A leucine wedged between two prolines marks the site we are studying, on a Knr4/Smi1-like domain-containing protein from Alphaproteobacteria.

The target sequence is: MRFQFDASFEARPLHRAEDVVLDLDSIESALKLLLPTELRDLFEQFGAAIIFDQQVEFLAPHCIFSNEAGRIGLDLIYGPLNGDHGIVRRNEQLSCQLPEWAVAFAEIGGGNMLLIDRRDHGVSVWLHDEVLSSRAVTPIYAGFRDFLDALVRIDAPPLPSIDELGLDLKAMGLTKE

Our starting design, a 63-residue minibinder, is: MIYDFDFDDDYDIFYDEDEKEVHFISNRGGSFIIRRKLDDYNQAYNIARRFFLRYLYDPDYLR

Here is the predicted structure of the unmutated complex.
């Protein structure tokens, strides 16, 4: 059975997932990581980095980055394609900054990220500005599925649509034309 | 108080706490208010970030 987000999260690809054949073995080789089964499922489902039209958070009460409810917001999960939000390229860019055991797989705001531990798939928060490594990394879940199961949709003001705002992206110079 | 989110070099997206609004300004001349009546910085950040990722990161992807 393949993992799927709760439909209420309104998860979608960050950009169009073209009909591209994914080479997950190459991704695993580049990351030196046996991908969690659920992350393989998400890569195959979305073909790109994953964003959410709803506010999605997870509990991390022992992390100093958490809000007053003890939660952290999930901005996006990196995708399988090469690019700015591709998991391989992003980890290449961060290689000198991350612990040896770590693969970054998600962004949570402020330049901060979530890490998968290569050894056991544990999930940690990484605070990119923290100088002391013992304060930069906070373990939050023992496994990747535990992290996914902890995600919740938060009731928040709805994301306004382009139509609701009366916007013409072409007239504003924000389209390819 | 103005909280500039600094998501992209081409766009200025910020929360005006006094007006309770999230604003967008393009360096190509467009501007609009993404959301009004927001008292909560965390909600303002989340709406601004999700709007940017959904519509502005790759605008040619829009339906």
């Amino acid at each position: 059975m393949r993992f799927q987000f709760d439909a209420s999260f309104e998860a979608r690809p960050l950009h169009r997932a073209e009909d591209v054949v994914l080479d997950l073995d190459s991704i695993e080789s580049a990351l030196k990581l046996l991908l969690p089964t659920e992350l393989r499922d998400l890569f195959e489902q979305f073909g790109a980095a994953i964003i959410f039209d709803q506010q999605v958070e997870f509990l991390a009460p022992h992390c100093i980055f958490s809000n007053e409810a003890g939660r952290i917001g999930l901005d996006l999960i990196y995708g399988p394609l090469n690019g700015d939000h591709g998991i391989v390229r992003r980890n290449e860019q961060l290689s000198c900054q991350l612990p040896e055991w770590a693969v970054a797989f998600a962004e949570i705001g402020g330049g901060n990220m979530l890490l998968i531990d290569r050894r056991d798939h544990g999930v940690s928060v990484w605070l990119h500005d923290e100088v002391l490594s013992s304060r930069a990394v906070t373990p939050i879940y023992a496994g990747f599925r535990d992290f996914l199961d902890a995600l919740v949709r938060i009731d928040a003001p709805p994301l306004p649509s382009i139509d609701e705002l009366g916007l013409d992206l072409k007239a504003m110079g924000l389209t390819k034309e | 108080m103005i909280y500039d989110f600094d998501f992209d070099d081409d766009y200025d997206i910020f929360y005006d706490e006094d007006e309770k609004e999230v604003h967008f300004i393009s360096n190509r001349g467009g501007s609009f208010i993404i959301r009004r009546k927001l008292d909560d910085y965390n909600q303002a950040y989340n709406i601004a970030r999700r709007f940017f990722l959904r519509y502005l990161y790759d605008p040619d992807y829009l339906r």

Every structure and binding outcome here is computed, and none is measured.

That leucine, target L159, lies in a loop near the end of the chain. The binder's helix reaches across this loop and a neighbouring surface that carries the acidic target residues D53, D75 and E107, while its strands meet the target's tail around L174. Each variant is made from, and compared with, the current lead, which at first is the starting design.

## R50Y and Y61F

In your opinion, do R50Y and Y61F together push predicted affinity up or down? Down. In the binder's helix, R50 hydrogen-bonds to the backbone of target D53 and lies along Q54 and Q55, while binder Y61, in a loop, rests against target H15 and R16. The variant cannot be placed reliably on the target. Losing arginine's hydrogen bond may matter, but we cannot separate the two mutations.

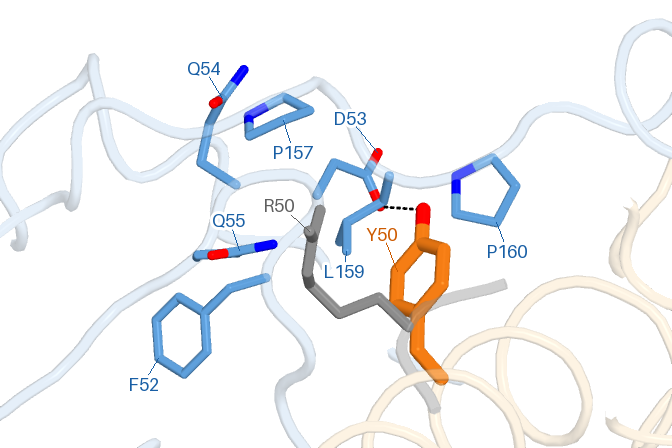
R50Y beside target D53, Q54 and Q55, with the old side chain gray, the new one orange and target residues blue. Here and below, any dashes link polar atoms that lie close in one sampled model; some don't hold up in repeat predictions, and the text doesn't count them.

## N42F

Relative to the current lead, is N42F predicted to bind more tightly or more loosely? More loosely. The binder's helical N42 only grazes target Q55, E57 and N67. The phenylalanine variant has no dependable pose, but we can infer that a large nonpolar ring makes a poor neighbour for these polar side chains.

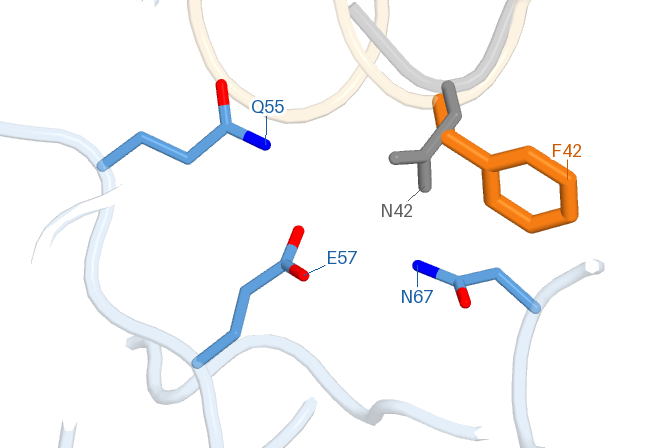
N42F with target Q55, E57 and N67.

## Y55S

Up, down or flat: where does Y55S take predicted binding? Down, and a long way. From the binder's helix, Y55 leans on target S161 and I162. Serine keeps a hydroxyl but gives up the ring, probably leaving it too short to cover the isoleucine. No trustworthy bound structure emerges to confirm this.

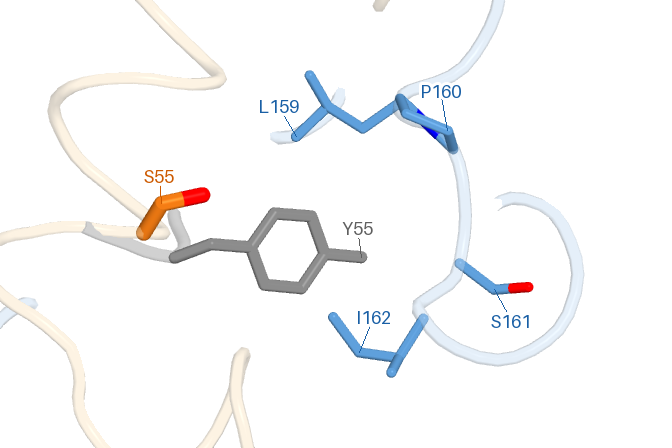
Y55S near target P160, S161 and I162.

## L38T and Y55W

Does pairing L38T with Y55W weaken predicted binding? Yes, greatly. Binder L38, in a loop, sits against target P157, and binder Y55 meets target S161 and I162. Threonine offers less nonpolar surface and tryptophan demands more room. Either could be responsible, and the variant's placement is too uncertain to tell us more.

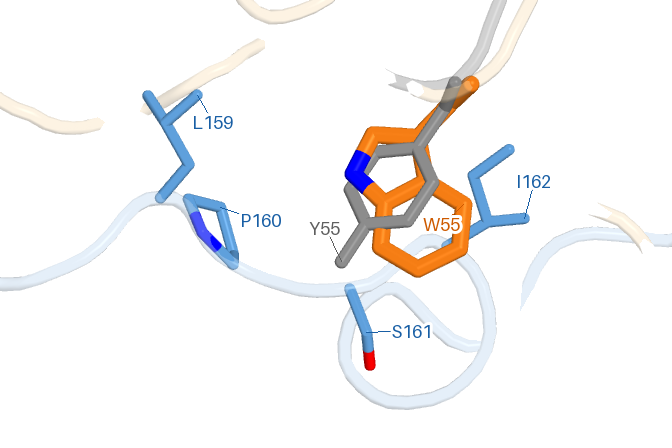
Y55W alongside target L159 through I162.

## R54N and P59S

What should we expect from R54N with P59S? Probably diminished binding. The binder's helical R54 forms a salt bridge with target D53 and touches I51, L159 and the like-charged R12. Binder P59, in the following loop, contacts target L174. The pair removes both a charge and a rigid ring, and without a reliable pose the cause stays open.

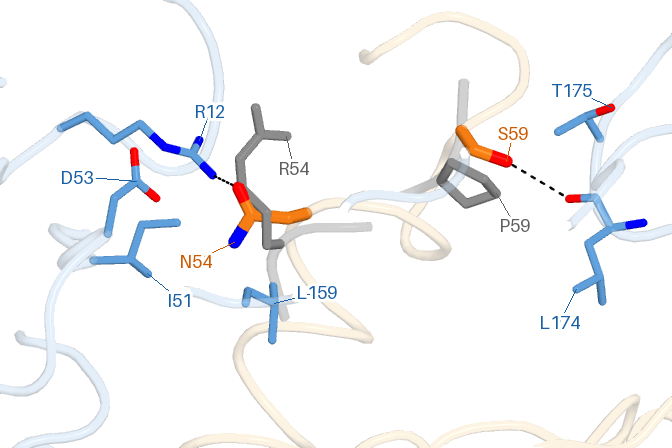
R54N and P59S with target R12, D53, L159 and L174.

## Y55H

Should Y55H count as a predicted gain in binding? No, it is a loss. Histidine still reaches target I162 but gives up tyrosine's contact with S161, and binder D58 comes away from target H15. Taken with the serine variant, this suggests that a smaller, more polar side chain covers this patch less well.

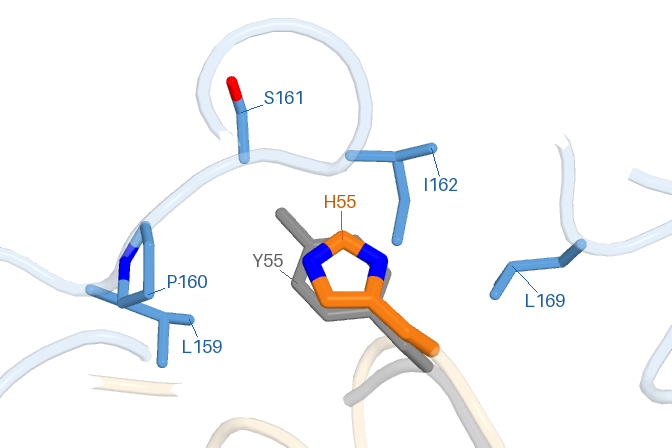
Y55H next to target S161 and I162.

## L56F

Which way would you say L56F moves the computed affinity? Down. Binder L56, late in the helix, nestles against target L174. Phenylalanine is also hydrophobic, yet the variant finds no convincing placement. Perhaps a broad, flat ring fits poorly where a branched side chain sits comfortably.

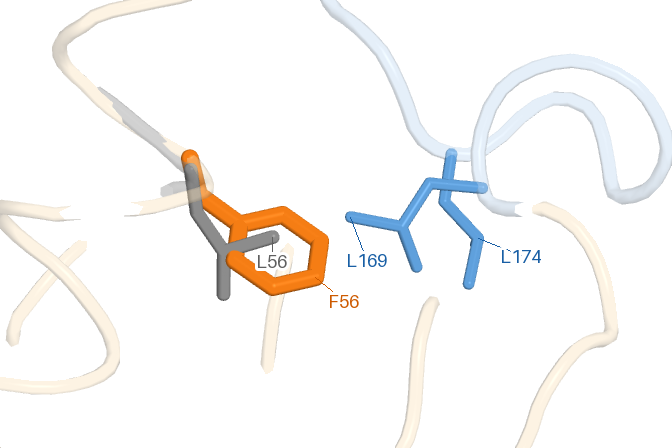
L56F with target L169 and L174.

## I47F

Is I47F modelled as a tighter or a looser binder than the current lead? Much tighter. In the binder's helix, I47 touches target P157, whereas F47 reaches L159 and P160. Binder R50 and Y55 also gain hydrogen bonds to the target backbone at P157 and P160, respectively, although binder F32 loses some packing.

Aromatic rings stack well against proline, so the larger side chain plausibly seats this loop more snugly. The variant becomes the current lead, and I47F is carried forward.

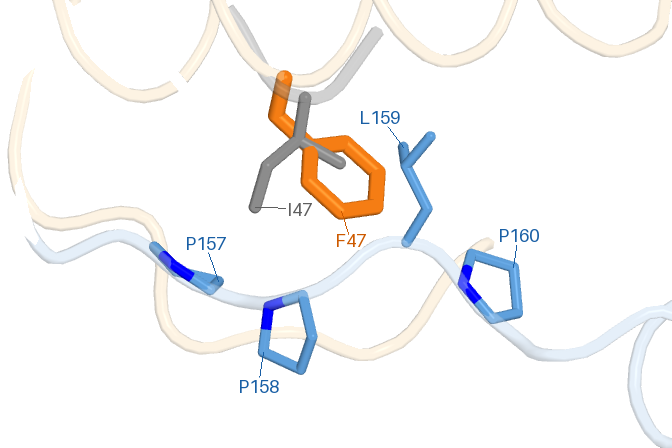
I47F beside target P157, P158, L159 and P160.

## N46H

Answer with up, down or flat: what does N46H do to predicted binding? Up. Binder N46 rests against target Q55, while histidine at this helix position contacts target G73 and hydrogen-bonds to D75. Its neighbours adjust: binder R49 loses its salt bridge to that aspartate, and binder Y45 moves its hydrogen bond to the backbone of target G110. The new arrangement apparently outweighs the old, and N46H joins the current lead.

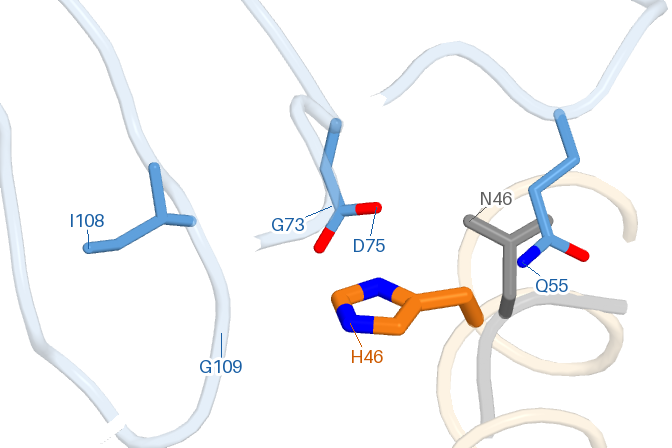
N46H among target Q55, G73 and D75.

## R50M

Does R50M make for a weaker binder in the predictions? Yes, weaker. Binder R50 now hydrogen-bonds to the backbones of both target D53 and P157, linking two parts of the site. Methionine's side chain cannot donate such bonds and only brushes target F52, D53 and L159. The whole binder shifts, which suggests that arginine helps set its position.

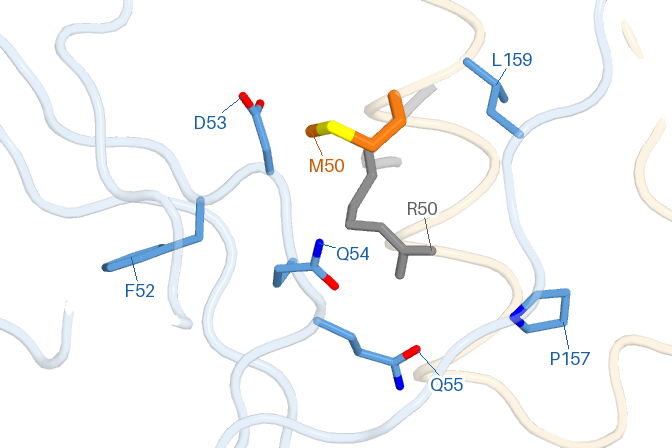
R50M with target D53, Q55, P157 and L159.

## Q43D and H46S

What is the expected outcome of Q43D with H46S, both in the helix? Probably reduced binding. Binder D43 meets target P157 more closely than glutamine does. Binder S46 hydrogen-bonds to target Q55, abandoning histidine's contacts with G73 and D75, and binder Y45 and R49 renew their bonds to that aspartate. This resembles an undoing of N46H, though Q43D may share the blame.

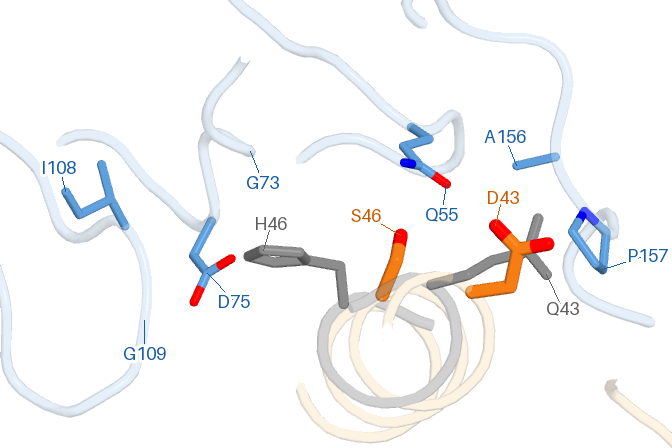
H46S and Q43D near target Q55, G73, D75 and P157.

## F51N

Would you class F51N as a predicted gain-of-binding variant? No, it loses heavily. From the middle of the binder's helix, F51 presses against target L159, P160 and L165. With asparagine there is no credible bound pose, most likely because a small polar amide cannot replace a ring in this hydrophobic cluster.

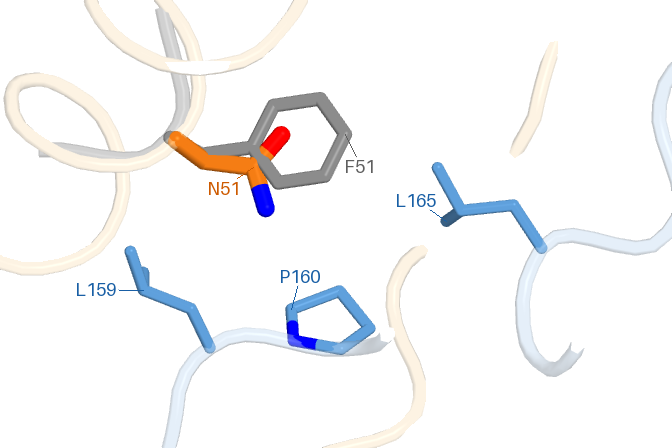
F51N with target L159, P160 and L165.

## F32N and Y61L

What is your view of F32N with Y61L: does modelled affinity rise or fall? It falls. On a binder strand, F32 covers target M172 and L174, and asparagine keeps only M172. Binder L61 merely skims target L14, where tyrosine lies against H15 and R16. Both sites lose an aromatic ring and some packing, so either may contribute.

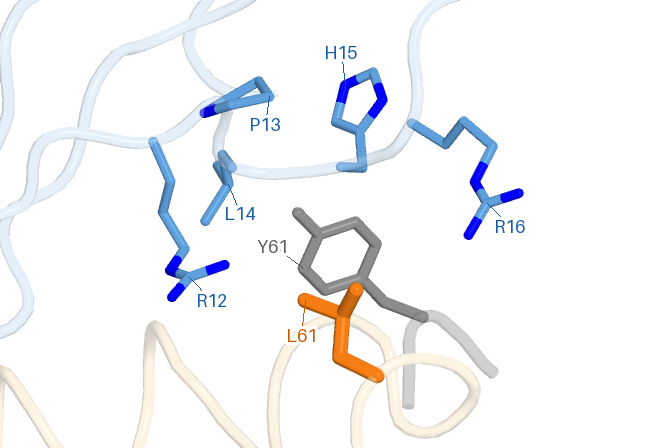
Y61L beside target L14, H15 and R16.

## Y57T

Against the current lead, is Y57T tighter or looser? Neither; predicted affinity is about the same. At the end of the binder's helix, Y57 contacts target L14 and hydrogen-bonds to H85, while threonine scarcely reaches the target. A new hydrogen bond from binder N42 to target E57 may compensate, or the tyrosine may simply contribute little. The current lead keeps Y57.

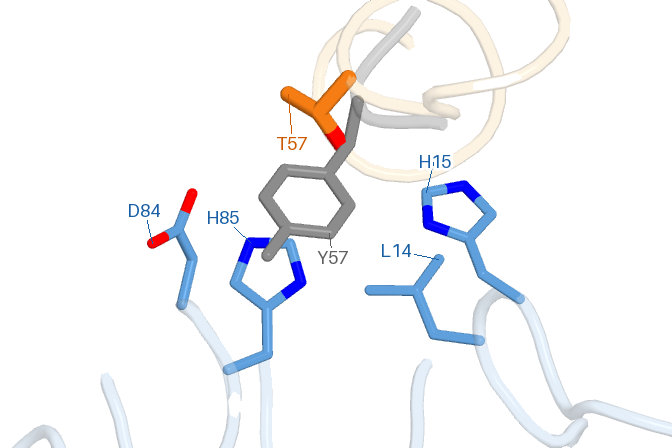
Y57T near target L14, H15 and H85.

## R54W

Is predicted binding up, down or flat with R54W? Sharply down. Binder R54 sits close to target R12, so removing its positive charge might seem helpful, but it also pairs with target D53. Tryptophan keeps only the contact with R12, the pose shifts, and binder H46 leaves target G73. The salt bridge seems to be worth more than the repulsion costs, although the ring's bulk may also hurt.

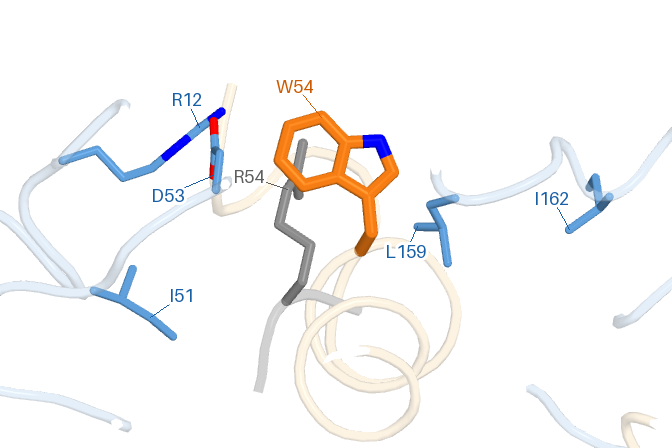
R54W among target R12, I51, D53 and L159.

## R36Q and K37P

Do R36Q and K37P together make the binder weaker? No, they are predicted to make it stronger. In a binder loop, R36 touches target P157 and P160, hydrogen-bonds to the backbone of P158 and forms a salt bridge with E164. Glutamine retains just P157, which binder position 37 hardly touches as either lysine or proline. Elsewhere, binder Y55 regains target S161.

These contacts do not explain the gain. Proline might stiffen the loop, but neither mutation is tested alone. Both enter the current lead.

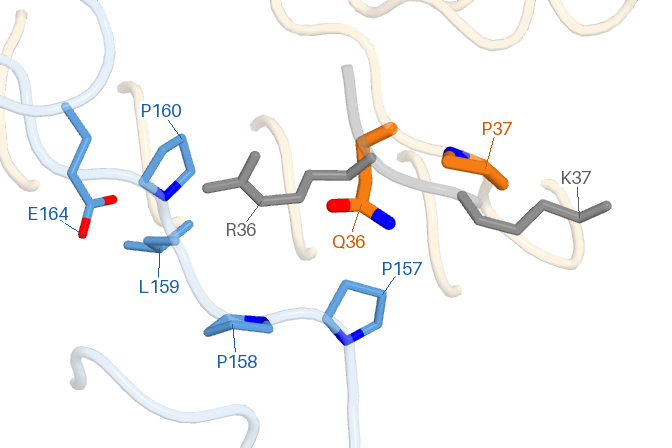
R36Q and K37P with target P157, P158, P160 and E164.

## R28F and R49W

What outcome do you expect from R28F with R49W? Probably much poorer binding. In a binder loop, R28 hydrogen-bonds to the backbone of target G173, and phenylalanine trades that bond for packing against G173, T175 and K176. In the helix, binder R49 lies against target D75 and pairs with E107, whereas tryptophan barely reaches D75. Losing a positive charge beside two acids is a plausible cause, but the variant does not isolate it.

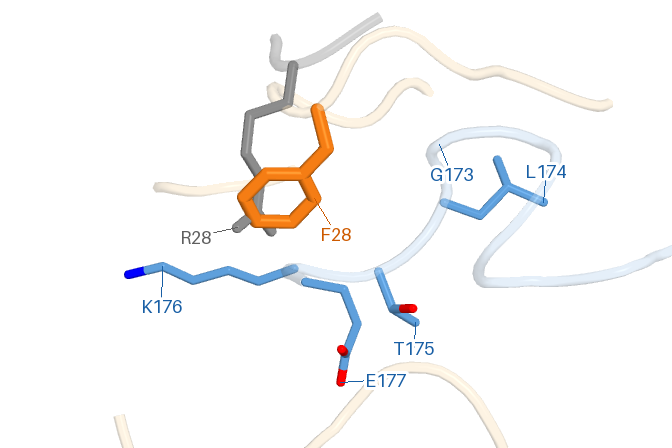
R28F beside target G173, T175 and K176.

## R54W on the current lead

With Q36 and P37 now in the binder, should R54W be considered a predicted gain? No, it again loses binding, though by a smaller margin. This time tryptophan contacts target R12, D53 and L159, but it cannot form arginine's salt bridge, and binder H46 lets go of target G73 and D75. Packing appears to be a poor substitute for the charge pair.

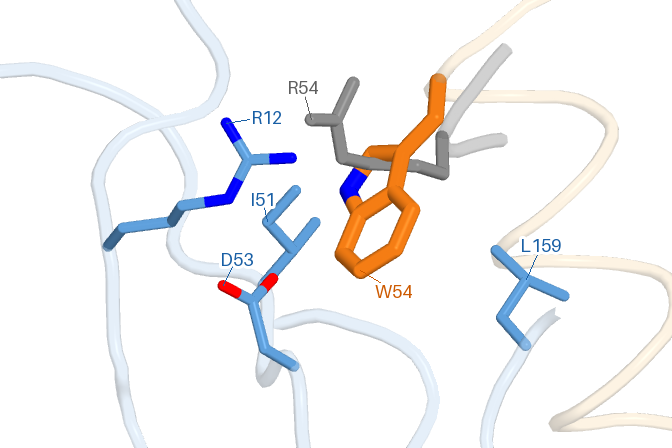
R54W with target R12, I51, D53 and L159.

## L62V

Would you say L62V pushes predicted affinity up or down? Neither direction, it seems. Binder L62, in the terminal loop, makes only glancing contact with target I162 and L169, and valine makes no lasting contact at all. There is probably little here to lose, and the current lead keeps leucine.

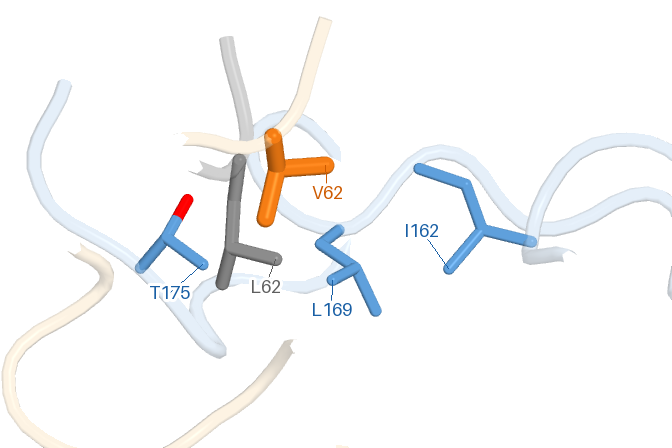
L62V near target I162 and L169.

## What this target wants

The best design overall carries R36Q, K37P, N46H and I47F, and is predicted to bind far better than the starting design.

Its sequence is: MIYDFDFDDDYDIFYDEDEKEVHFISNRGGSFIIRQPLDDYNQAYHFARRFFLRYLYDPDYLR

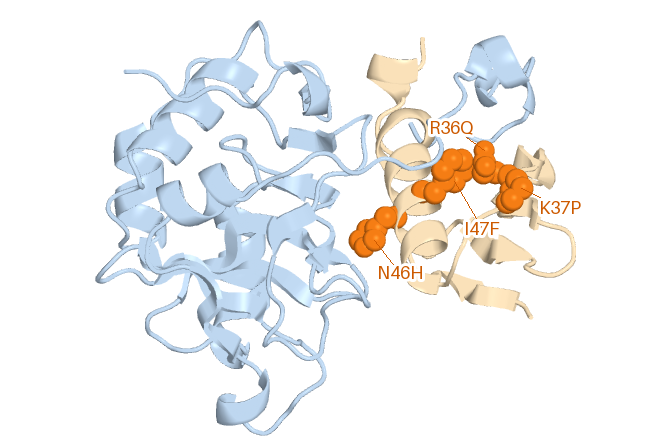
The whole final complex, with the target pale blue, the binder pale orange and the side chains changed by R36Q, K37P, N46H and I47F as orange spheres.

The predictions favor a binder helix that presents aromatic rings to the target's proline-rich loop and the hydrophobic residues just beyond it. Binder F47 covers target P157, L159 and P160, binder F51 meets target P160 and L165, and binder Y55 lies against target S161 and I162. Smaller polar side chains at binder positions 51 and 55 fare poorly.

Beside this cluster, the predictions favor specific polar partners: binder H46 for target D75, binder R50 for the backbone of target D53, and binder R54 for that aspartate's charge. Binder R49 pairs with target E107, though its importance is suggested only by a double mutation. Binder Q36 and P37 are likewise supported only as a pair, while positions 57 and 62 tolerate the smaller residues tried.

Above all, the predictions argue against stripping the aromatic cluster, trading the helix's interface arginines for neutral side chains, or adding rings indiscriminately. Phenylalanine helps greatly at binder position 47, where it finds prolines and a leucine to lie against, yet the same residue lowers predicted binding at positions 42 and 56.